Designing a minibinder for dynein light chain roadblock-type 2

An exposed β-strand poses a double chemical problem. Its backbone needs hydrogen-bond partners to replace the water that binding strips away, while the side chains around it, some oily and some charged, each need a suitable neighbor. The target here, dynein light chain roadblock-type 2, offered such strands, flanked by helices and loops.

Target sequence: MEGIPIRTTFDNSTTVQYAGLLQQLTMKARSTVRDIDPRNDLTFLRIRSKKHEIMVAPENEYLLIVIQKPCE

Starting binder, 89 residues: SNPVLYFTIEVVSKNGDGSLRFEVYVDEDDDEYVRVVKPNPKGFTEEFAKQLQEIMKMKDPEEMLKKLKELFEKYGIKVVGMFMVRVKQ

In silico complex, binder last:
Amino acid sequence: MEGIPIRTTFDNSTTVQYAGLLQQLTMKARSTVRDIDPRNDLTFLRIRSKKHEIMVAPENEYLLIVIQKPCE
Amino acid sequence: SNPVLYFTIEVVSKNGDGSLRFEVYVDEDDDEYVRVVKPNPKGFTEEFAKQLQEIMKMKDPEEMLKKLKELFEKYGIKVVGMFMVRVKQ
């Protein structure tokens, strides 16, 4: 399994690191949702820290990763 | 010691009853623990996800990026960085 960036504003090594880690987390989250209810599926993840919020949205063979300032 | 919320992970599912919020706390001794709660995703979360999924199905990357920026602005999302990766070969 690999993430190949289609579009990025980061350098290559940061993009690869983020993509790999977030893909693994996304796979686990999808499994958890489906284990609880097999008719359900993951739509997206939101990871919020003090400085940033990361949204990860899977669609087909792609993973959109958006890094934003926290909204709360 | 009182633990401080360090970060959260929200898992938003298609059926909102399956959505989960993981709150990760750290206390003063660097001990970590996780609390799992049910989020209450508002209609904006469900509608946002629908619009996002529709946009990601677009074939023209330039149009897709334009629509993504419009959607994020509509929901008050201030983007610092954005990238899309292909997860299957």

The starting binder laid its first and fourth strands along target strands and rested two helices on the face of the target's sheet. A script chose the edits, and each design was built on and compared with the best so far, called the template. All structures and binding effects here are model predictions, and experiments might show otherwise.

1. The predicted call for F7I with N15Y was that binding went sharply down. In the template, F7 on the binder's first strand lay against target S49, and N15, in the following loop, hydrogen-bonded through its backbone to target N40. The variant could not be placed reliably on the target, so neither the smaller strand residue nor the bulkier loop residue could be singled out. The template stayed.

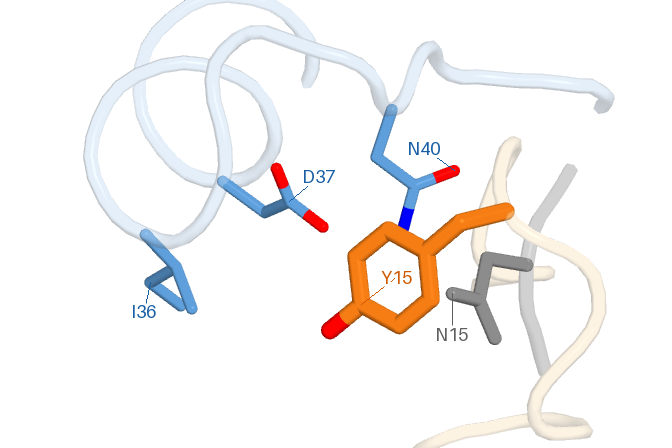
N15Y laid onto the earlier design's pose, with the old side chain in gray, the new one in orange and target I36, D37 and N40 in blue. In every panel, a dashed line is a polar contact in that particular model; the description keeps to bonds found in a majority of the models.

2. The variant carrying F48A and E62Y was predicted to associate far less readily than the template. F48, on the binder's first helix, had covered target F44 and M55, while E62, on the second, only grazed target R7. No trustworthy complex emerged. Stripping a ring from an oily patch was a plausible cause, though the lost negative charge may also have mattered.

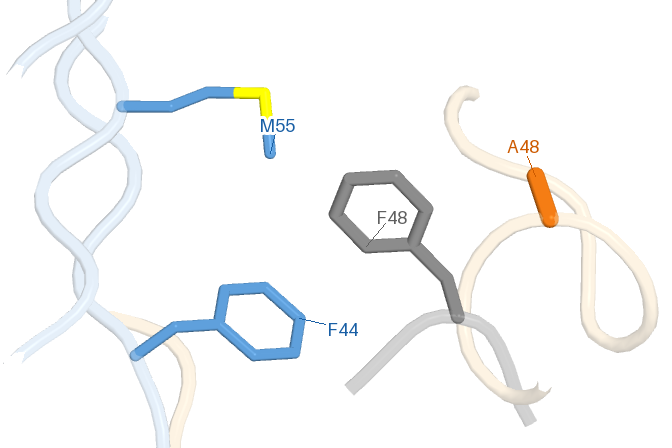
F48A with target F44 and M55.

3. From what the model said, V11E with L68I likely diminished binding. V11, on the binder's first strand, had nestled against target A29 and L45, and L68, on its second helix, against target L64. The new binding mode was uncertain. A carboxylate is costly to bury among nonpolar groups, which made E11 a suspect, but isoleucine also suits a helix less well than leucine.

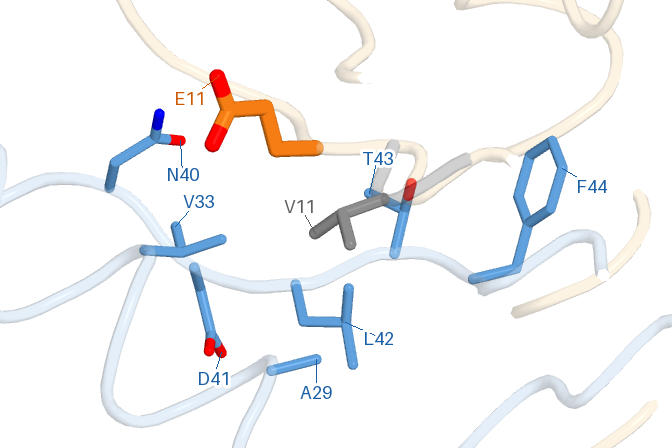
V11E laid onto the earlier design's pose, near target A29, V33, L42 and F44.

4. The computed verdict on T8R with V87S was reduced binding. Binder T8 had paired its first-strand backbone with target R48. Binder V87, on the fourth strand, had paired with target E61 and also touched Q23 and L63. With no dependable structure, the cause stayed open: arginine may have put like charges close together, and serine offered less nonpolar surface.

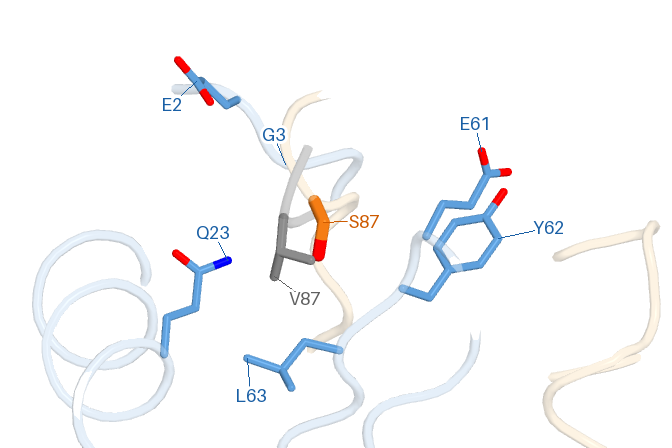
V87S with target Q23, E61, Y62 and L63.

5. When N15W and M56N were introduced, the model forecast much looser binding. M56, on the binder's first helix, had reached target A57, E59 and L64, a job that short, polar asparagine seemed ill suited to. But the variant had no convincing placement, and, as in design 1, a large ring had replaced the loop residue N15 beside target N40. Either edit could have been responsible.

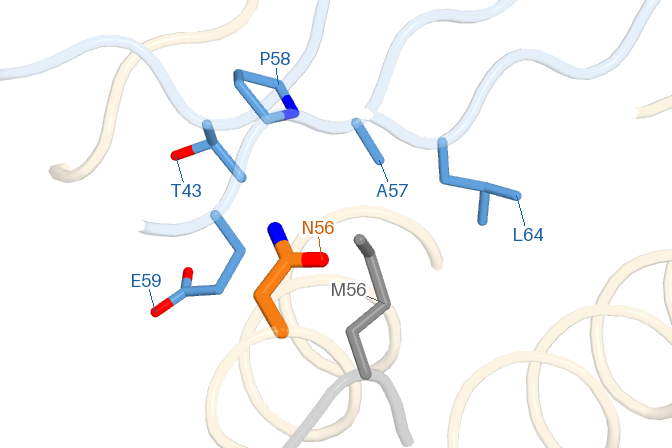
M56N with target A57, E59 and L64.

6. M82Q left the binder's predicted hold on the target far looser than the template's. M82, on the binder's fourth strand, had rested on target L64 and V66, and this edit alone was enough to leave the model unsure of the complex. Glutamine is close to methionine in size, so the likely problem was a polar amide on a hydrophobic surface.

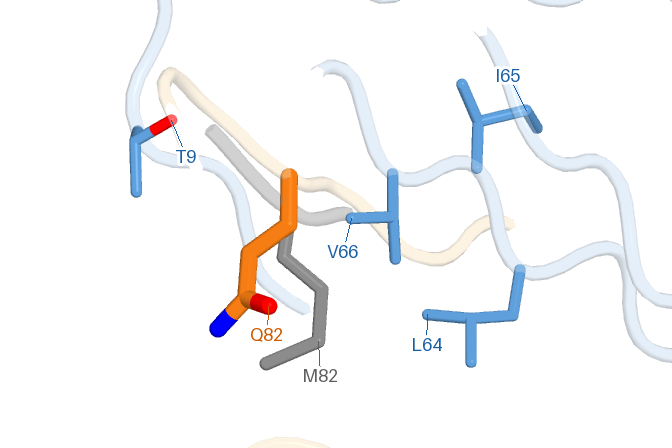
M82Q with target T9, L64, I65 and V66.

7. For Q53R with L68F, the computed call was that binding went down. Q53, on the binder's first helix, had only brushed target T43 and E59, while L68, on the second, touched target L64. Arginine near a glutamate might have seemed attractive, but there was no reliable structure in which to look for a salt bridge or judge the new ring. The starting design remained the template.

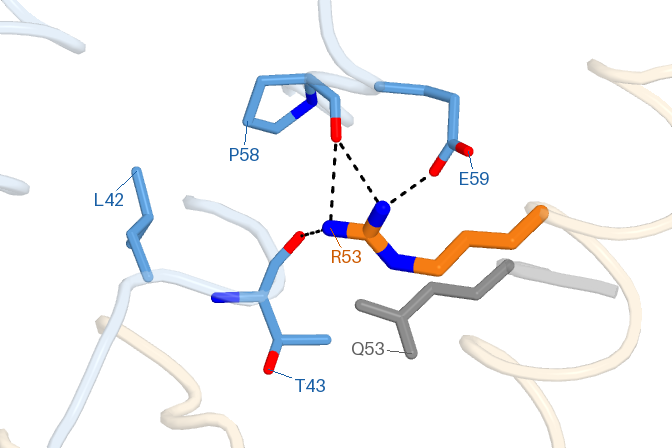
Q53R with target T43, P58 and E59.

8. With L20F and F83I, the binder was expected to associate more readily than the template. Position 20, on the binder's second strand, hardly met the target before or after. On the fourth strand, I83 gave up phenylalanine's contact with target T8 but kept F10, T15, Y18 and I65, along with the backbone pairing to I65. Next door, binder M82 gained backbone hydrogen bonds to target T9, although binder V11 and V85 lost some packing. The smaller, β-branched isoleucine may have let the strand settle, but this design could not apportion credit. It became the template.

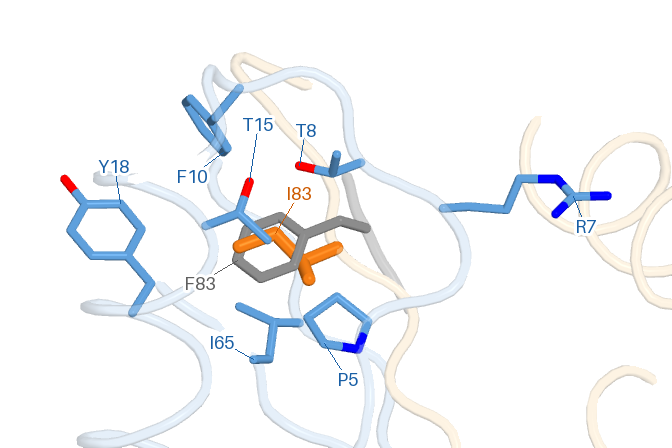
F83I with target T8, F10, T15, Y18 and I65.

9. According to the model, V85L likely had no real effect on binding. This fourth-strand binder residue kept its backbone pairing with target L63 and its contact with I4, and the longer leucine traded target G3 for P5, A19 and L63. Binder R86 meanwhile slipped off target Y62. The site apparently accepted either aliphatic side chain, and the template kept valine.

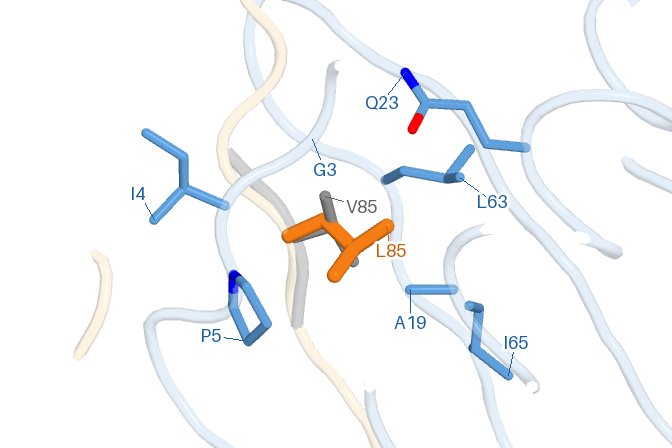
V85L with target G3, I4, P5, A19 and L63.

10. The model's verdict on G81S was reduced binding. Binder G81, on the fourth strand, had paired with the backbone of target I67. Serine preserved that pairing, touched I67 and added a hydrogen bond to the backbone of target T9, so the contacts did not explain the loss. Perhaps the strand needed glycine's freedom of shape here. G81 stayed.

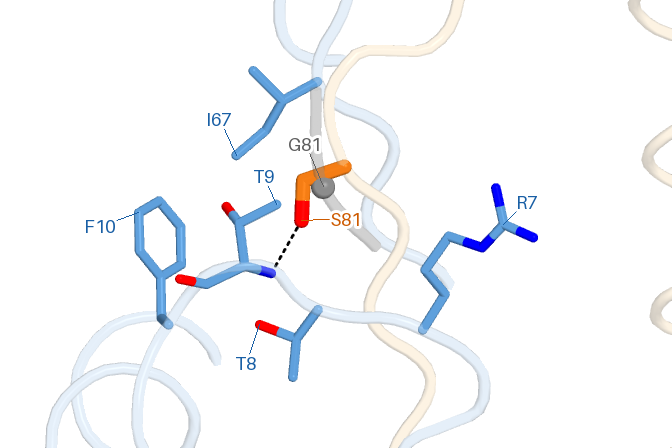
G81S with target T9, F10 and I67.

11. Introducing V12Y gave tighter binding in the prediction. Binder V12, on the first strand, had paired with the backbone of target T43 and F44 and leaned on the F44 side chain. Tyrosine kept all this, added a backbone hydrogen bond to T43 and extended to target R46. An aromatic ring suits both a phenylalanine neighbor and the flat end of an arginine, which probably explained the gain despite small shifts in contacts elsewhere. Y12 joined the template.

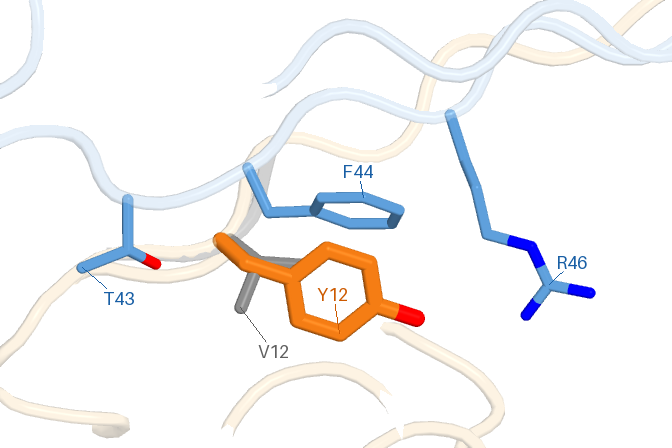
V12Y with target T43, F44 and R46.

12. F20L with L68F left the modelled hold on the target about as it was. Binder position 20 went from no lasting contact to skimming target I36, and binder F68 met target L64 just as leucine had. Elsewhere, binder M82 gained target V66 while binder L65 lost target R7. Undoing L20F without evident cost hinted that F83I had mattered more in design 8. Neither edit was kept.

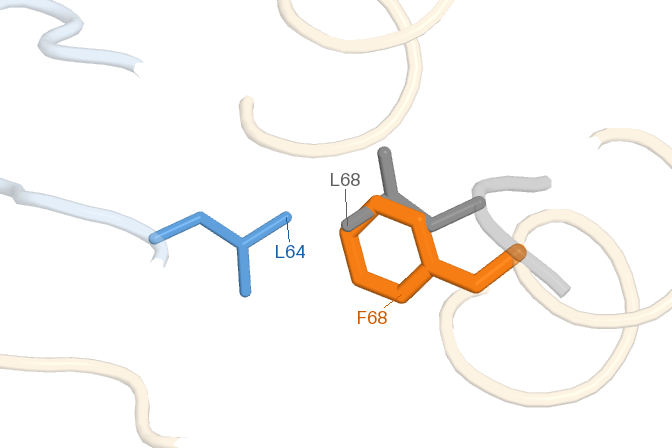
L68F with target L64.

13. The predicted call for S13N with I77K was that binding stayed flat. On the binder's first strand, N13 retained serine's contact with target V33 and hydrogen bond to target N40, and lay more closely against the latter. In the loop before the binder's fourth strand, K77 kept target Q68 but lost M55. Both positions seemed tolerant, unless opposing effects cancelled. The template was unchanged.

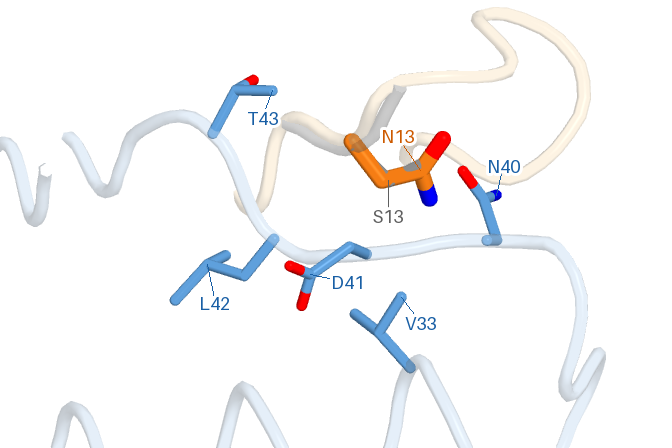
S13N with target V33, N40 and D41.

14. The K14D and M84N variant was computed to associate far less readily than the template. Both binder positions kept their backbone hydrogen bonds. In the loop, however, D14 lost lysine's packing against target D41 and T43 and brought a negative charge near D41. On the fourth strand, N84 still touched target I6 but no longer Y62 or L64. Repulsion and lost hydrophobic cover were both plausible causes, and intact backbone pairing had evidently not been enough.

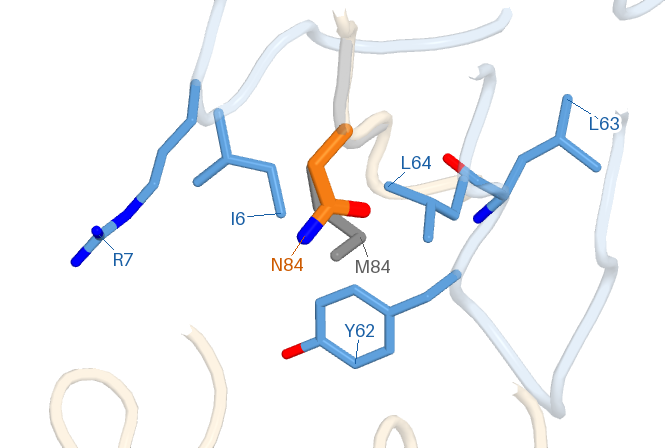
M84N with target I6, R7, Y62 and L64.

15. From the model's account, L68F alone likely had no effect on binding. As in design 12, this residue of the binder's second helix stayed on target L64, while binder M82 gained target V66 and binder L65 lost target R7. The ring seemed to fit without adding anything, so L68 was retained. This cast suspicion on Q53R in design 7, although that had used an earlier template.

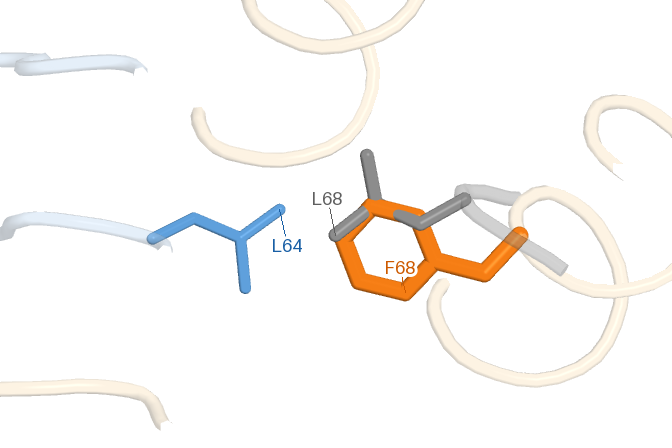
L68F with target L64.

16. The predicted verdict on E10G with F72H was reduced binding. On the binder's first strand, G10 still paired with the backbone of target R46 but lost glutamate's salt bridge to it. On the second helix, H72 made only glancing contact with target V66, where phenylalanine had sat firmly. Binder M82 and M84 also came away from target L64. The missing charge, the more polar ring or both could have accounted for the decline.

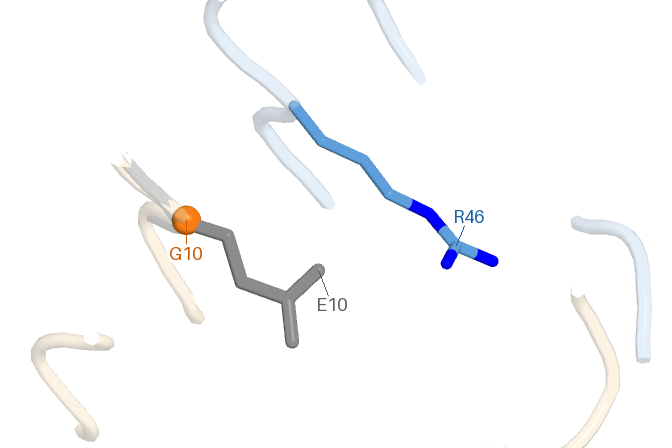
E10G with target R46.

17. When T8S and V11L were introduced, the model showed tighter binding. Both lay on the binder's first strand. S8 paired with target R48 as threonine had, while L11 kept target A29 and L45 and reached L42 as well. Binder L52 and Q53 gained contacts on the target's sheet, though binder I9 and S13 lost theirs. Fuller filling of a nonpolar pocket was a reasonable explanation, but leucine was not tested alone. Both edits entered the template.

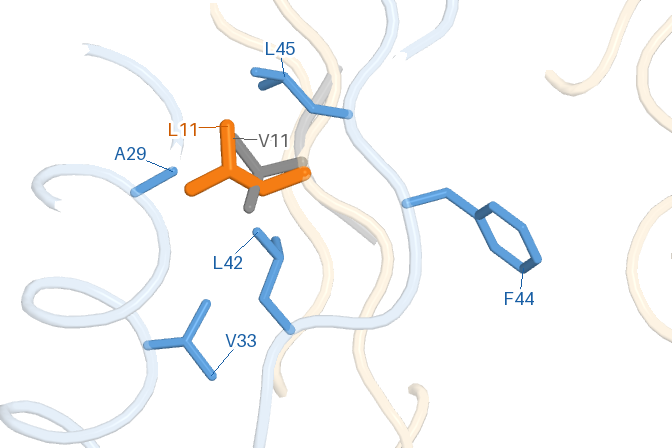
V11L with target A29, L42 and L45.

18. V80E left the predicted hold on the target looser than the template's. Binder V80, on the fourth strand, had touched target I67, Q68 and K69. Glutamate kept the backbone pairing with I67 and gained a hydrogen bond to target H52, but lost the packing against I67. Binder Y12 also lost a hydrogen bond to target R46. The new polar contact apparently did not repay these losses, and valine stayed.

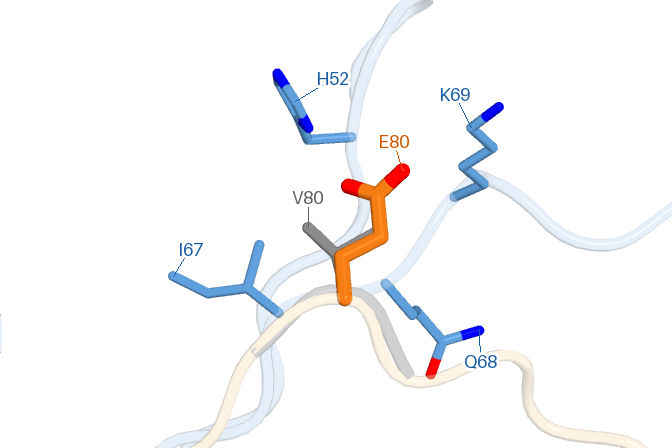
V80E with target H52, I67, Q68 and K69.

The best binder overall was design 17, which carried T8S, V11L, V12Y, L20F and F83I. It was predicted to bind far better than the start, with a confidently modelled interface.

Final sequence: SNPVLYFSIELYSKNGDGSFRFEVYVDEDDDEYVRVVKPNPKGFTEEFAKQLQEIMKMKDPEEMLKKLKELFEKYGIKVVGMIMVRVKQ

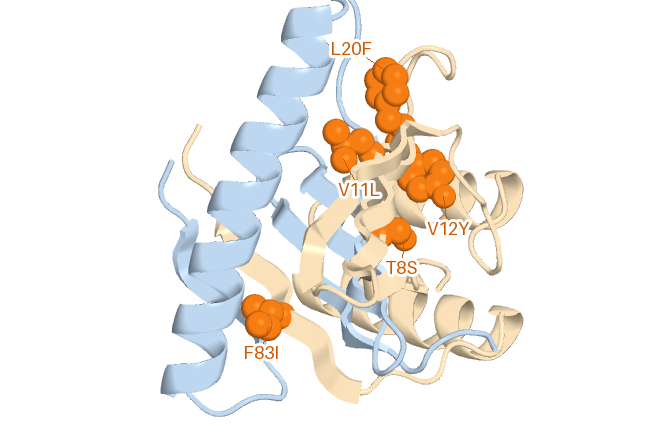
The whole final complex, with the target in pale blue, the binder in pale orange and the side chains that differ from the start as orange spheres.

The predictions favored a binder that paired its first strand with target T43 to R48 and its fourth with target L63 to I67 and I4 to T9. On the first strand, they favored tyrosine at 12 over target F44 and R46 and, on evidence from paired edits, leucine at 11 and an acid at 10 facing target R46. On the fourth, they favored valine at 80, glycine at 81 and methionine at 82 against target L64 and V66. Isoleucine at 83 and methionine at 84 had support from paired edits, and 85 accepted valine or leucine.

The best design's helices covered the oily face of the target's sheet with F48, L52, M56, L68 and F72, and position 68 took leucine or phenylalanine equally well. The predictions argued most clearly against polar replacements at binder positions 80 to 82, even when they added a hydrogen bond. More tentatively, they advised against an acid at 11 or 14, a large ring at 15, and small or polar substitutes at 48, 56, 72, 84 and 87.